# Shaping a minibinder for DNA polymerase III subunit chi

The target is DNA polymerase III subunit chi from Alphaproteobacteria.

Target sequence: MSLEQAAFYHLQKTGVLDSLPALVDKIYGLGLRTFIFHQDRGFLQELDRVLWTYTPLSFIPHGVLGSDSPEKLSFSPVWLSNDLSKSDDFDVLVALSPYPVEEISEKIKRVVDMFDGTLETDVQQARDRWQAFSKNKTPCVYWTQSLEGKWEKTFERKAS

Starting binder: MKYTKKQLKLIEELLEEILNSEEFKNLEKNAKLEAMTVIKSYFRAKESGIFEIFGYELFKELKKLNSKEEVKEYLKKKIEELKKEQ

This is the structural model for those sequences.
């Protein structure tokens, strides 16, 4: 297993649904297959709606496990799911709710960990995941959202 | 990207359905963003993943256009191209 990076996104100004679509569009534009994980199906249904409507100009191909047909999913480069065990064959894991770091598929190359930085418990849980990645010698980067909504790198840990 | 002849036919039929819809036809000539919203809703309604692949490539081109009329003419041109490939 050689996870290339875990990138943490500490939100302060905007919510996940406001910030995530542009990131997903960028990852997809790089030709990377993306698995988006959240424990709650209602959140995934709202994210599905947001990905379709976030701008009239965007078209982000994606499928929702448990809602879309297997045929559609087989062509979808972005999967939304509440079942982390389905994340084999993906390049990027986008995690929007707590997950066990040790259970991430060996095929995943990059993790995006996005959390609500205004909630102290979420921040602490993200720090715990950061430490778990660091113990596994995974390079980590930590982005903090400024009050103006800009992303600033506040921490970085190289593998060693 | 290579589509099968069956897939080309399905895409052609979707584009024809969009152009013939009252939602699209009733849009003002300059209503590009509304036109793209209507087109996206038709693609969203489909079950087959080929529409997502085609839709992504289509929207890359539609972004470059400046009006509903240009979008309409582009779709008509694309339909003729799809017919030739069948």
């Amino acid at each position: 297993m050689s996870l290339e990076q875990a990138a943490f996104y500490h939100l302060q100004k905007t919510g996940v649904l406001d910030s995530l679509p542009a990131l997903v569009d960028k990852i997809y534009g790089l030709g990377l297959r993306t698995f988006i994980f959240h424990q709650d199906r209602g959140f995934l249904q709202e994210l599905d709606r947001v990905l379709w409507t976030y701008t009239p100009l965007s078209f982000i191909p994606h499928g929702v496990l448990g809602s879309d047909s297997p045929e559609k999913l087989s062509f979808s480069p972005v999967w939304l799911s509440n079942d982390l065990s389905k994340s084999d064959d993906f390049d990027v894991l986008v995690a929007l709710s707590p997950y066990p770091v040790e259970e991430i598929s060996e095929k995943i190359k990059r993790v995006v960990d996005m959390f609500d930085g205004t909630l102290e418990t979420d921040v602490q849980q993200a720090r715990d995941r950061w430490q778990a990645f660091s113990k596994n010698k995974t390079p980590c980067v930590y982005w903090t959202q400024s009050l103006e909504g800009k992303w600033e790198k506040t921490f970085e840990r190289k593998a060693s | 990207m290579k589509y099968t002849k069956k897939q080309l036919k399905l895409i052609e039929e979707l584009l024809e359905e969009i152009l013939n819809s009252e939602e699209f036809k009733n849009l003002e000539k300059n209503a590009k963003l509304e036109a793209m919203t209507v087109i996206k809703s038709y693609f969203r309604a489909k079950e087959s993943g080929i529409f997502e692949i085609f839709g992504y490539e289509l929207f890359k081109e539609l972004k470059k256009l400046n009006s509903k009329e240009e979008v309409k003419e582009y779709l008509k041109k694309k339909i003729e191209e799809l017919k030739k490939e069948q």

Every structure and every effect on binding described here comes from computation, not experiment.

## The Leu57 contact and the binder's fourth helix

Would the binder lose grip with alanine in place of Met36 and arginine in place of Lys63? No, its predicted grip tightens, and this candidate becomes the working design. Ala36, in the third helix, still rests against target Leu57. Arg63, in the fourth, keeps lysine's contact with that leucine and adds a hydrogen bond to its backbone, while binder Lys40 gains one to the backbone of target Pro56. These bonds plausibly help, though neither replacement is tested alone.

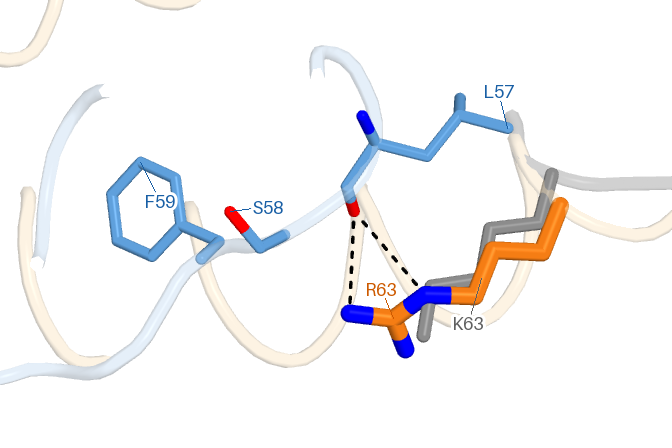
Arginine in place of Lys63 beside target Leu57, Ser58 and Phe59, with the old side chain gray, the new one orange and target residues blue. In every panel, a dashed line is a polar contact in that particular model; the text follows the consensus of the predictions, so the two can differ.

Is a candidate with lysine in place of Glu52 and phenylalanine in place of Tyr56 predicted to bind more strongly? No, it appears weaker and is set aside. Lys52 gives up glutamate's salt bridge to target Lys72 and its packing on target Trp52 and Pro61, probably leaving like charges unfavorably close. Phe56 still meets target Tyr28 and Pro61 but loses target Phe59.

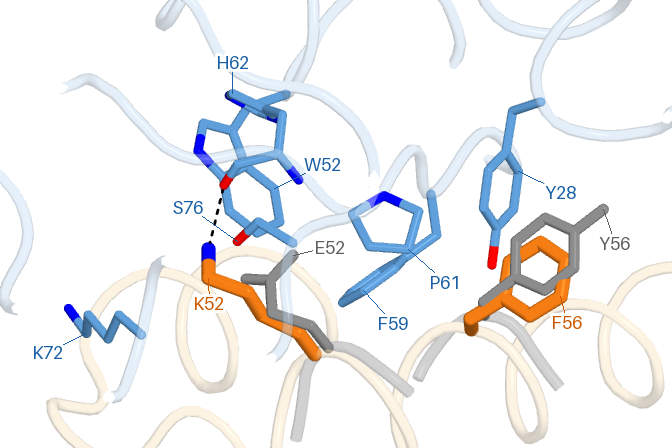
Lysine in place of Glu52 and phenylalanine in place of Tyr56, with target Tyr28, Trp52, Pro61 and Lys72.

What verdict would you give leucine in place of Tyr56 with threonine in place of the binder's Phe59? Very unfavorable: predicted binding falls sharply, and no reliable complex emerges. The original rings together cover target Tyr28, Leu57, Phe59 and Pro61. Smaller side chains may leave this largely hydrophobic surface poorly filled.

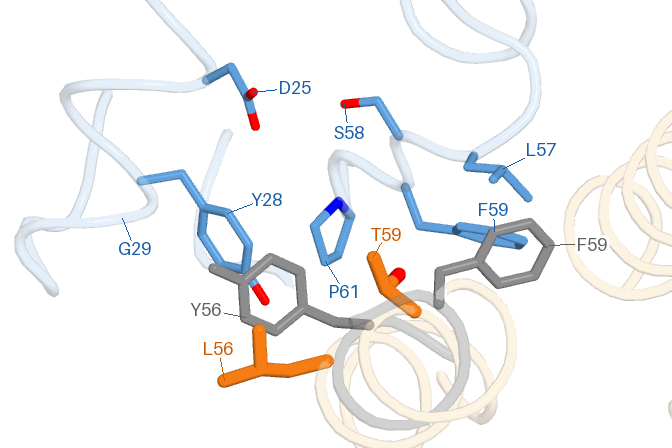
Leucine in place of Tyr56 and threonine in place of binder Phe59, with target Tyr28, Leu57, Phe59 and Pro61.

What follows from phenylalanine in place of Ala36 and tryptophan in place of Tyr56? Greatly reduced binding is predicted, with the binder's placement uncertain. Both replacements add bulk, one facing target Leu57 and the other target Tyr28, Phe59 and Pro61. Crowding is plausible, but cannot be pinned on either site.

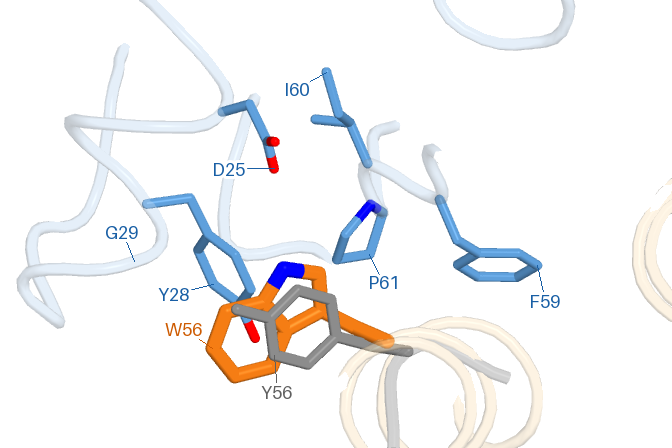
Tryptophan in place of Tyr56, with target Tyr28, Phe59 and Pro61.

Would one anticipate poorer binding with glutamate in place of Leu33 and proline in place of Ser48? Yes, weaker binding is expected, so the working design stands. Leu33 lies on target Pro56 and Leu57; glutamate meets only Pro56 and brings charge to a nonpolar patch. In the loop between the helices, Pro48 lacks serine's hydrogen bond to target Glu71 and only grazes it.

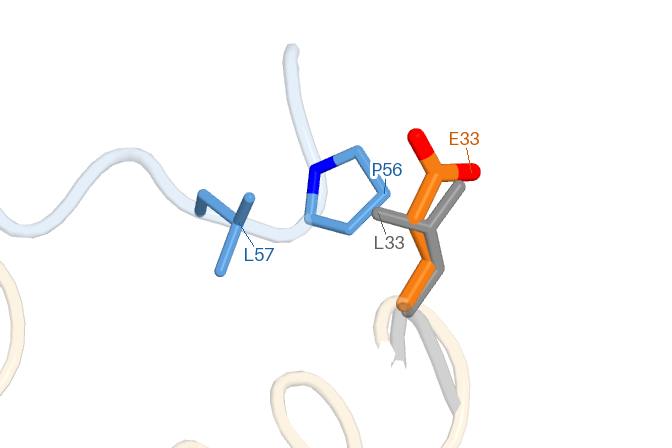
Glutamate in place of Leu33, with target Pro56 and Leu57.

Does a candidate with leucine in place of Glu52 and histidine in place of Tyr56 bind more tightly in the model? Yes, it does, and both replacements enter the working design. Leu52 sacrifices the salt bridge and a hydrogen bond to the target's His62 backbone, but nestles among target Trp52, Pro61, Lys72 and Ser76. His56 packs less widely than tyrosine, yet hydrogen-bonds to target Tyr28. Nonpolar packing at one site and a well-placed polar ring at the other may together outweigh the losses.

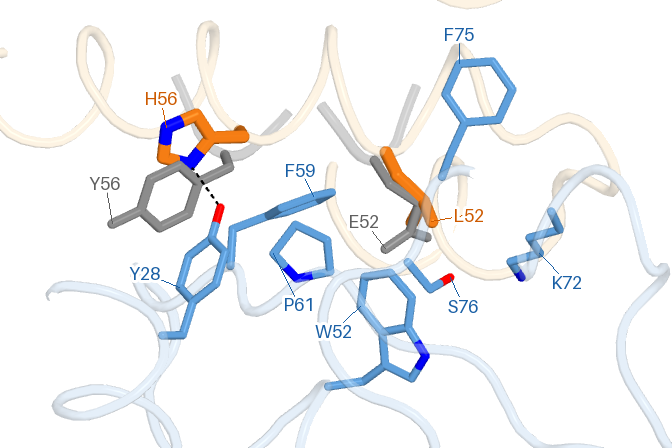
Leucine in place of Glu52 and histidine in place of Tyr56, with target Tyr28, Trp52, Pro61, Lys72 and Ser76.

## Around the target's Trp52 and the neighboring loop

Would grip suffer with lysine in place of Arg44 and glutamine in place of Arg63? Yes, the predicted grip loosens greatly. Lys44 still lies against target Trp52, but Gln63 lacks arginine's hydrogen bond to the Leu57 backbone. Binder Ala36 also loses target Leu57, and Lys40 loses some of its hold on target Pro56 and Ser58. Both replacements remove a broad, flat guanidinium group, and either could matter.

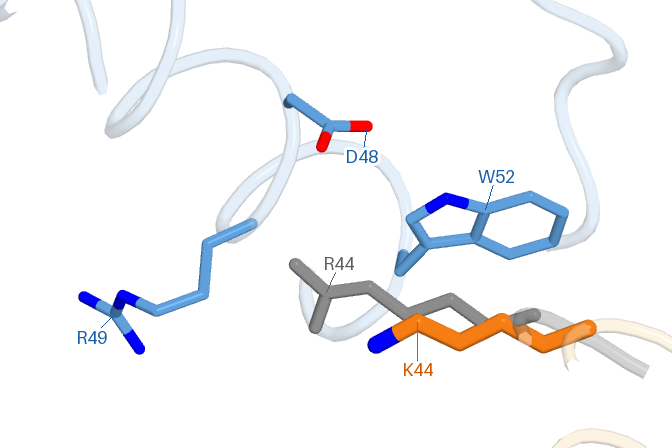
Lysine in place of Arg44, with target Asp48, Arg49 and Trp52.

Is stronger binding predicted with isoleucine in place of Leu33 and methionine in place of Phe51? No, it appears comparable, and neither is kept. Ile33 retains target Pro56 but not Leu57. Position 51, in the fourth helix, hardly reaches target Phe59 with either side chain. New contacts elsewhere, including a hydrogen bond from binder His56 to the target's Phe59 backbone, may offset the losses.

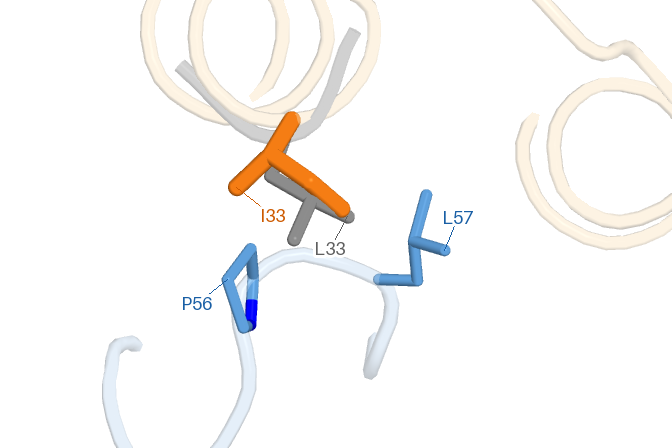
Isoleucine in place of Leu33, with target Pro56 and Leu57.

How would you judge tryptophan in place of Arg44 with glycine in place of the binder's Phe59? Strongly unfavorable: predicted binding drops steeply, and the model finds no dependable arrangement. Glycine removes the ring that covers target Leu57 and Phe59 and may destabilize the helix. Tryptophan may also fit poorly where the flexible arginine meets target Trp52.

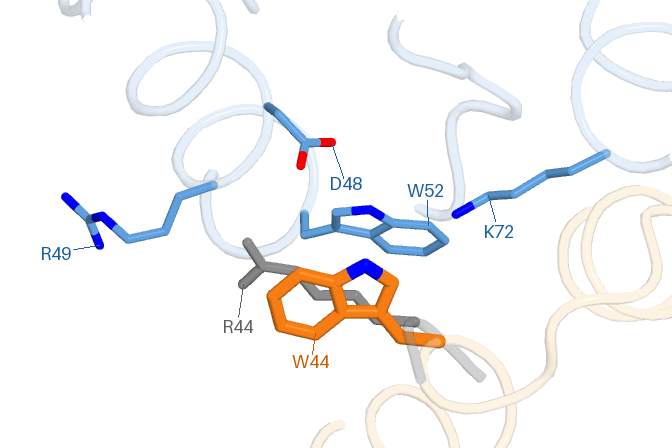
Tryptophan in place of Arg44, with target Asp48, Arg49, Trp52 and Lys72.

What is the consequence of tyrosine in place of Gly49 and arginine in place of His56? Reduced binding is predicted. Tyr49, at the start of the fourth helix, packs on target Glu71 and Phe75 but loses glycine's backbone hydrogen bond to Glu71. Arg56 touches target Tyr28 without histidine's hydrogen bond. The added packing apparently does not repay these polar contacts.

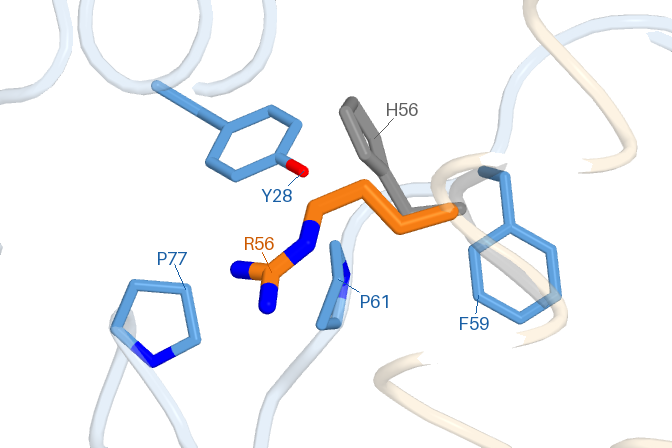
Arginine in place of His56, with target Tyr28, Phe59 and Pro61.

Should one expect poorer binding with leucine in place of Lys40 and tryptophan in place of Gly55? Yes, far weaker binding is anticipated, with no trustworthy pose. Lys40 hydrogen-bonds to the target backbone at Trp52, Thr55, Pro56 and Ser58, which a leucine side chain cannot do. Tryptophan also adds considerable bulk where glycine only skims target Phe59, so it may share the blame.

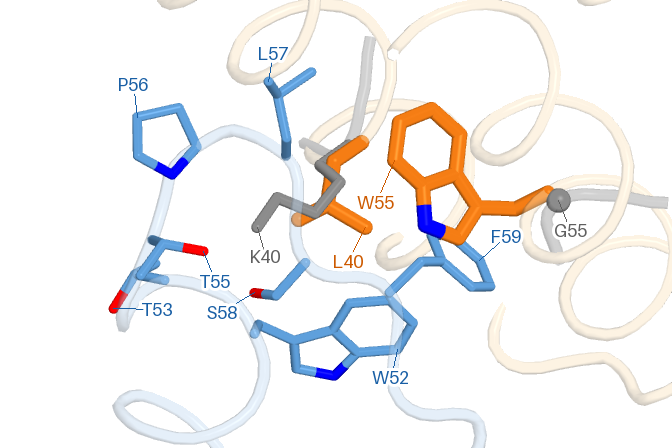
Leucine in place of Lys40 and tryptophan in place of Gly55, laid onto the earlier design's pose, with target Trp52, Thr55, Pro56, Ser58 and Phe59.

Does histidine in place of Ala36, with asparagine in place of Glu47, tighten modelled binding? No, it is essentially unchanged, and the working design stays. His36 reaches target Pro56 as well as Leu57, so this site can hold a ring. In the binder's loop, Asn47 hydrogen-bonds to target Lys72, which glutamate scarcely meets. However, binder Lys32 and Phe59 both lose target Leu57, perhaps cancelling the gains.

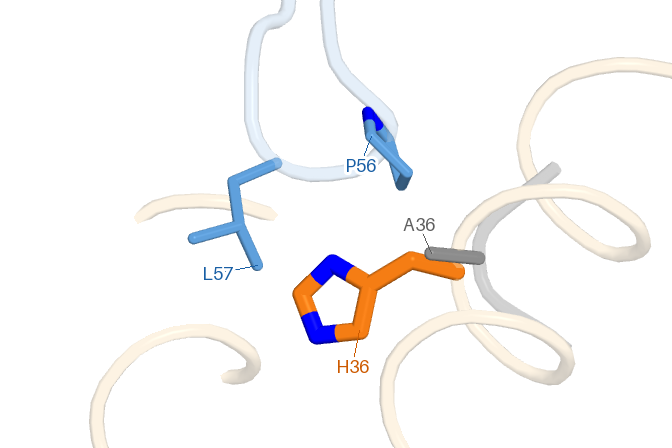
Histidine in place of Ala36, with target Pro56 and Leu57.

## The target's Pro61, Phe59 and Phe75 surfaces

Would the binder lose grip with glutamine in place of Leu33 and isoleucine in place of Leu52? Yes, its predicted grip loosens. Gln33 loses target Leu57, but so does the tolerated isoleucine, making polarity the likelier problem there. Ile52 keeps target Pro61 and Lys72 while losing Trp52 and Ser76, suggesting that branching nearer the backbone fits this hollow less well.

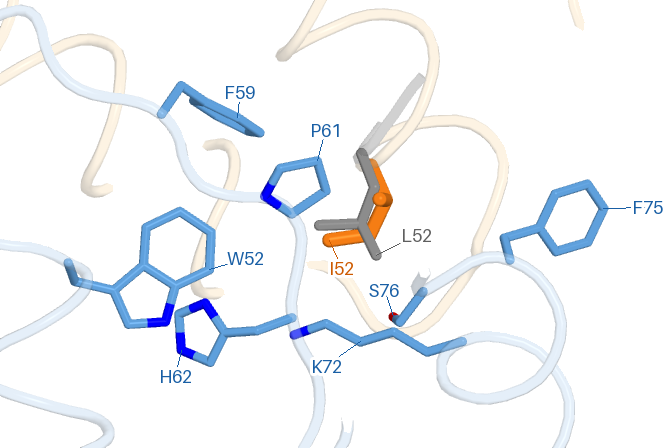
Isoleucine in place of Leu52, with target Trp52, Pro61, Lys72 and Ser76.

Is a candidate with methionine in place of Phe43 and tyrosine in place of Phe51 predicted to bind more strongly? No, it appears comparable and is not adopted. Met43, in the third helix, takes over the packing on target Phe59, so an aromatic ring seems dispensable here. Tyr51 stays marginal to the interface. Binder Ala36 and Arg63 lose their packing on target Leu57 without evident cost.

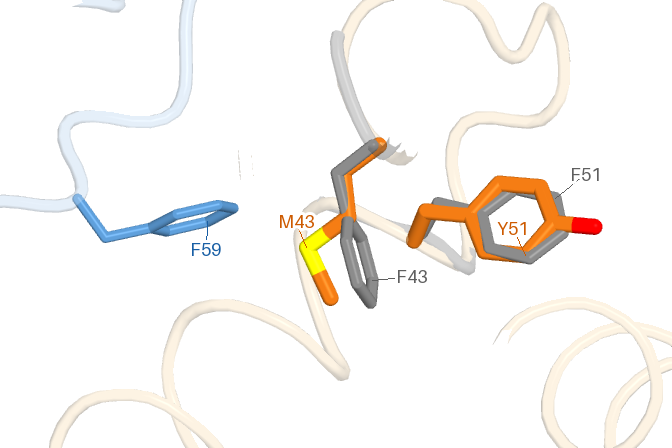
Methionine in place of Phe43 and tyrosine in place of Phe51, with target Phe59.

What verdict suits methionine in place of both Lys32 and Gly49? Very unfavorable: predicted binding goes far down. Met32, in the third helix, all but leaves target Leu57. Met49 rests on target Phe75 but, like tyrosine there, forfeits the backbone hydrogen bond to Glu71. A side chain at 49 may prevent close approach, though its effect is never isolated.

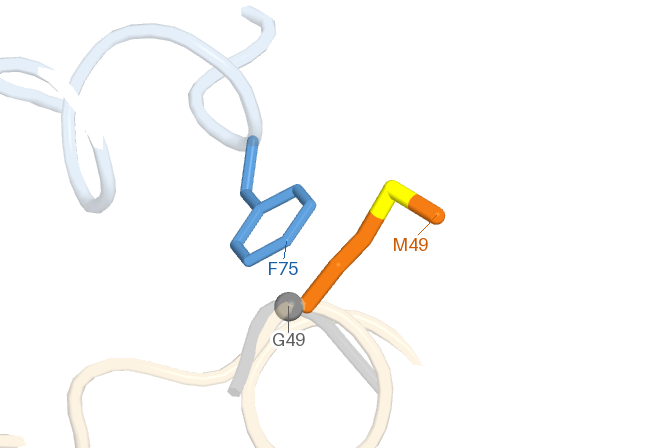
Methionine in place of Gly49, with target Phe75 and the old binder laid onto the new pose.

What results from tyrosine in place of Phe43 and isoleucine in place of Phe51? Much reduced binding is predicted. Tyr43 still packs on target Phe59, while Ile51 has no lasting contact with the target. Binder Ala36, Lys40 and Leu52 each lose a contact, but those same losses occur in candidates that fare comparably to the working design. The contacts do not explain so large a drop.

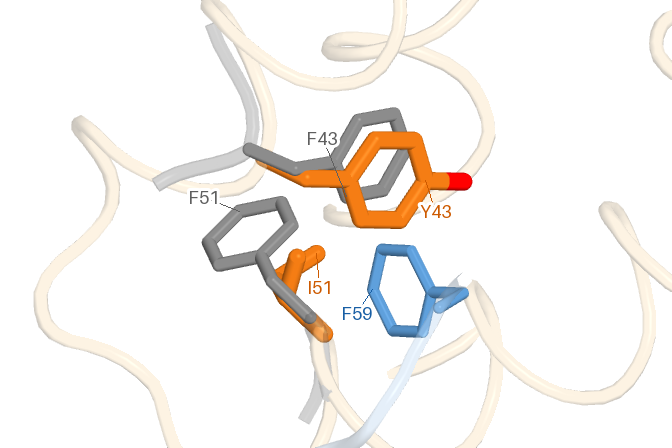
Tyrosine in place of Phe43 and isoleucine in place of Phe51, with target Phe59.

Would one anticipate poorer binding with arginine in place of Lys40 and tryptophan in place of Phe51? Yes, much weaker binding is expected. Arg40 keeps hydrogen bonds to the target backbone at Trp52, Pro56 and Ser58, but loses those to Thr55 and the Ser58 side chain. Lysine's compact tip may suit this loop better. Trp51 hardly meets the target, although its bulk could disturb the binder itself.

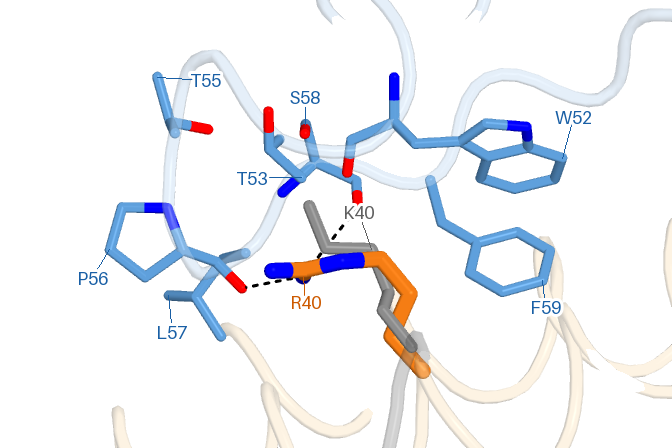
Arginine in place of Lys40, with target Trp52, Thr55, Pro56, Ser58 and Phe59.

## The whole interface

The best design carries alanine in place of Met36, leucine in place of Glu52, histidine in place of Tyr56 and arginine in place of Lys63. Its interface is modelled with confidence, and its predicted binding is far better than that of the starting binder.

Final sequence: MKYTKKQLKLIEELLEEILNSEEFKNLEKNAKLEAATVIKSYFRAKESGIFLIFGHELFKELRKLNSKEEVKEYLKKKIEELKKEQ

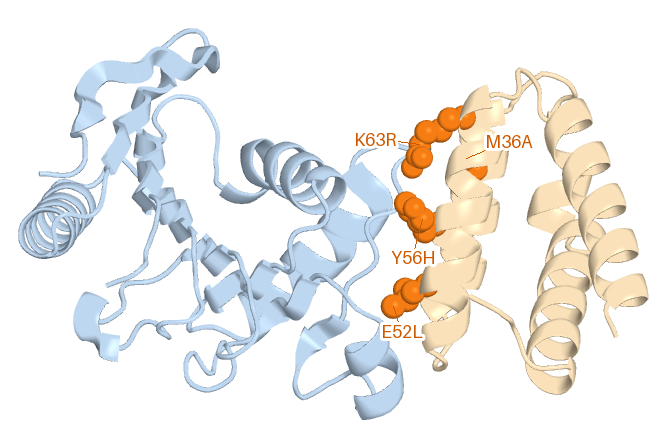
The final complex, with the target pale blue, the binder pale orange and side chains that differ from the start as orange spheres.

Because replacements come in pairs, preferences at single positions remain inferences. The predictions favor a binder that grips the backbone of the target's Trp52 to Ser58 stretch, using lysine at 40 and arginine at 63. Around those anchors they favor nonpolar cover: leucine or isoleucine at 33 against target Pro56, phenylalanine or methionine at 43 against target Phe59, and phenylalanine at 59 against target Leu57 and Phe59. Alanine suffices at 36, and arginine remains the choice at 44, on target Trp52.

Farther along, they favor leucine at 52 between target Trp52 and Pro61, histidine at 56 bonding to target Tyr28, and glycine at 49 beside target Glu71. They argue against polar side chains at 33, positive charge at 52, bulk at 49, small residues at 59, and even the similar-looking arginine at 40.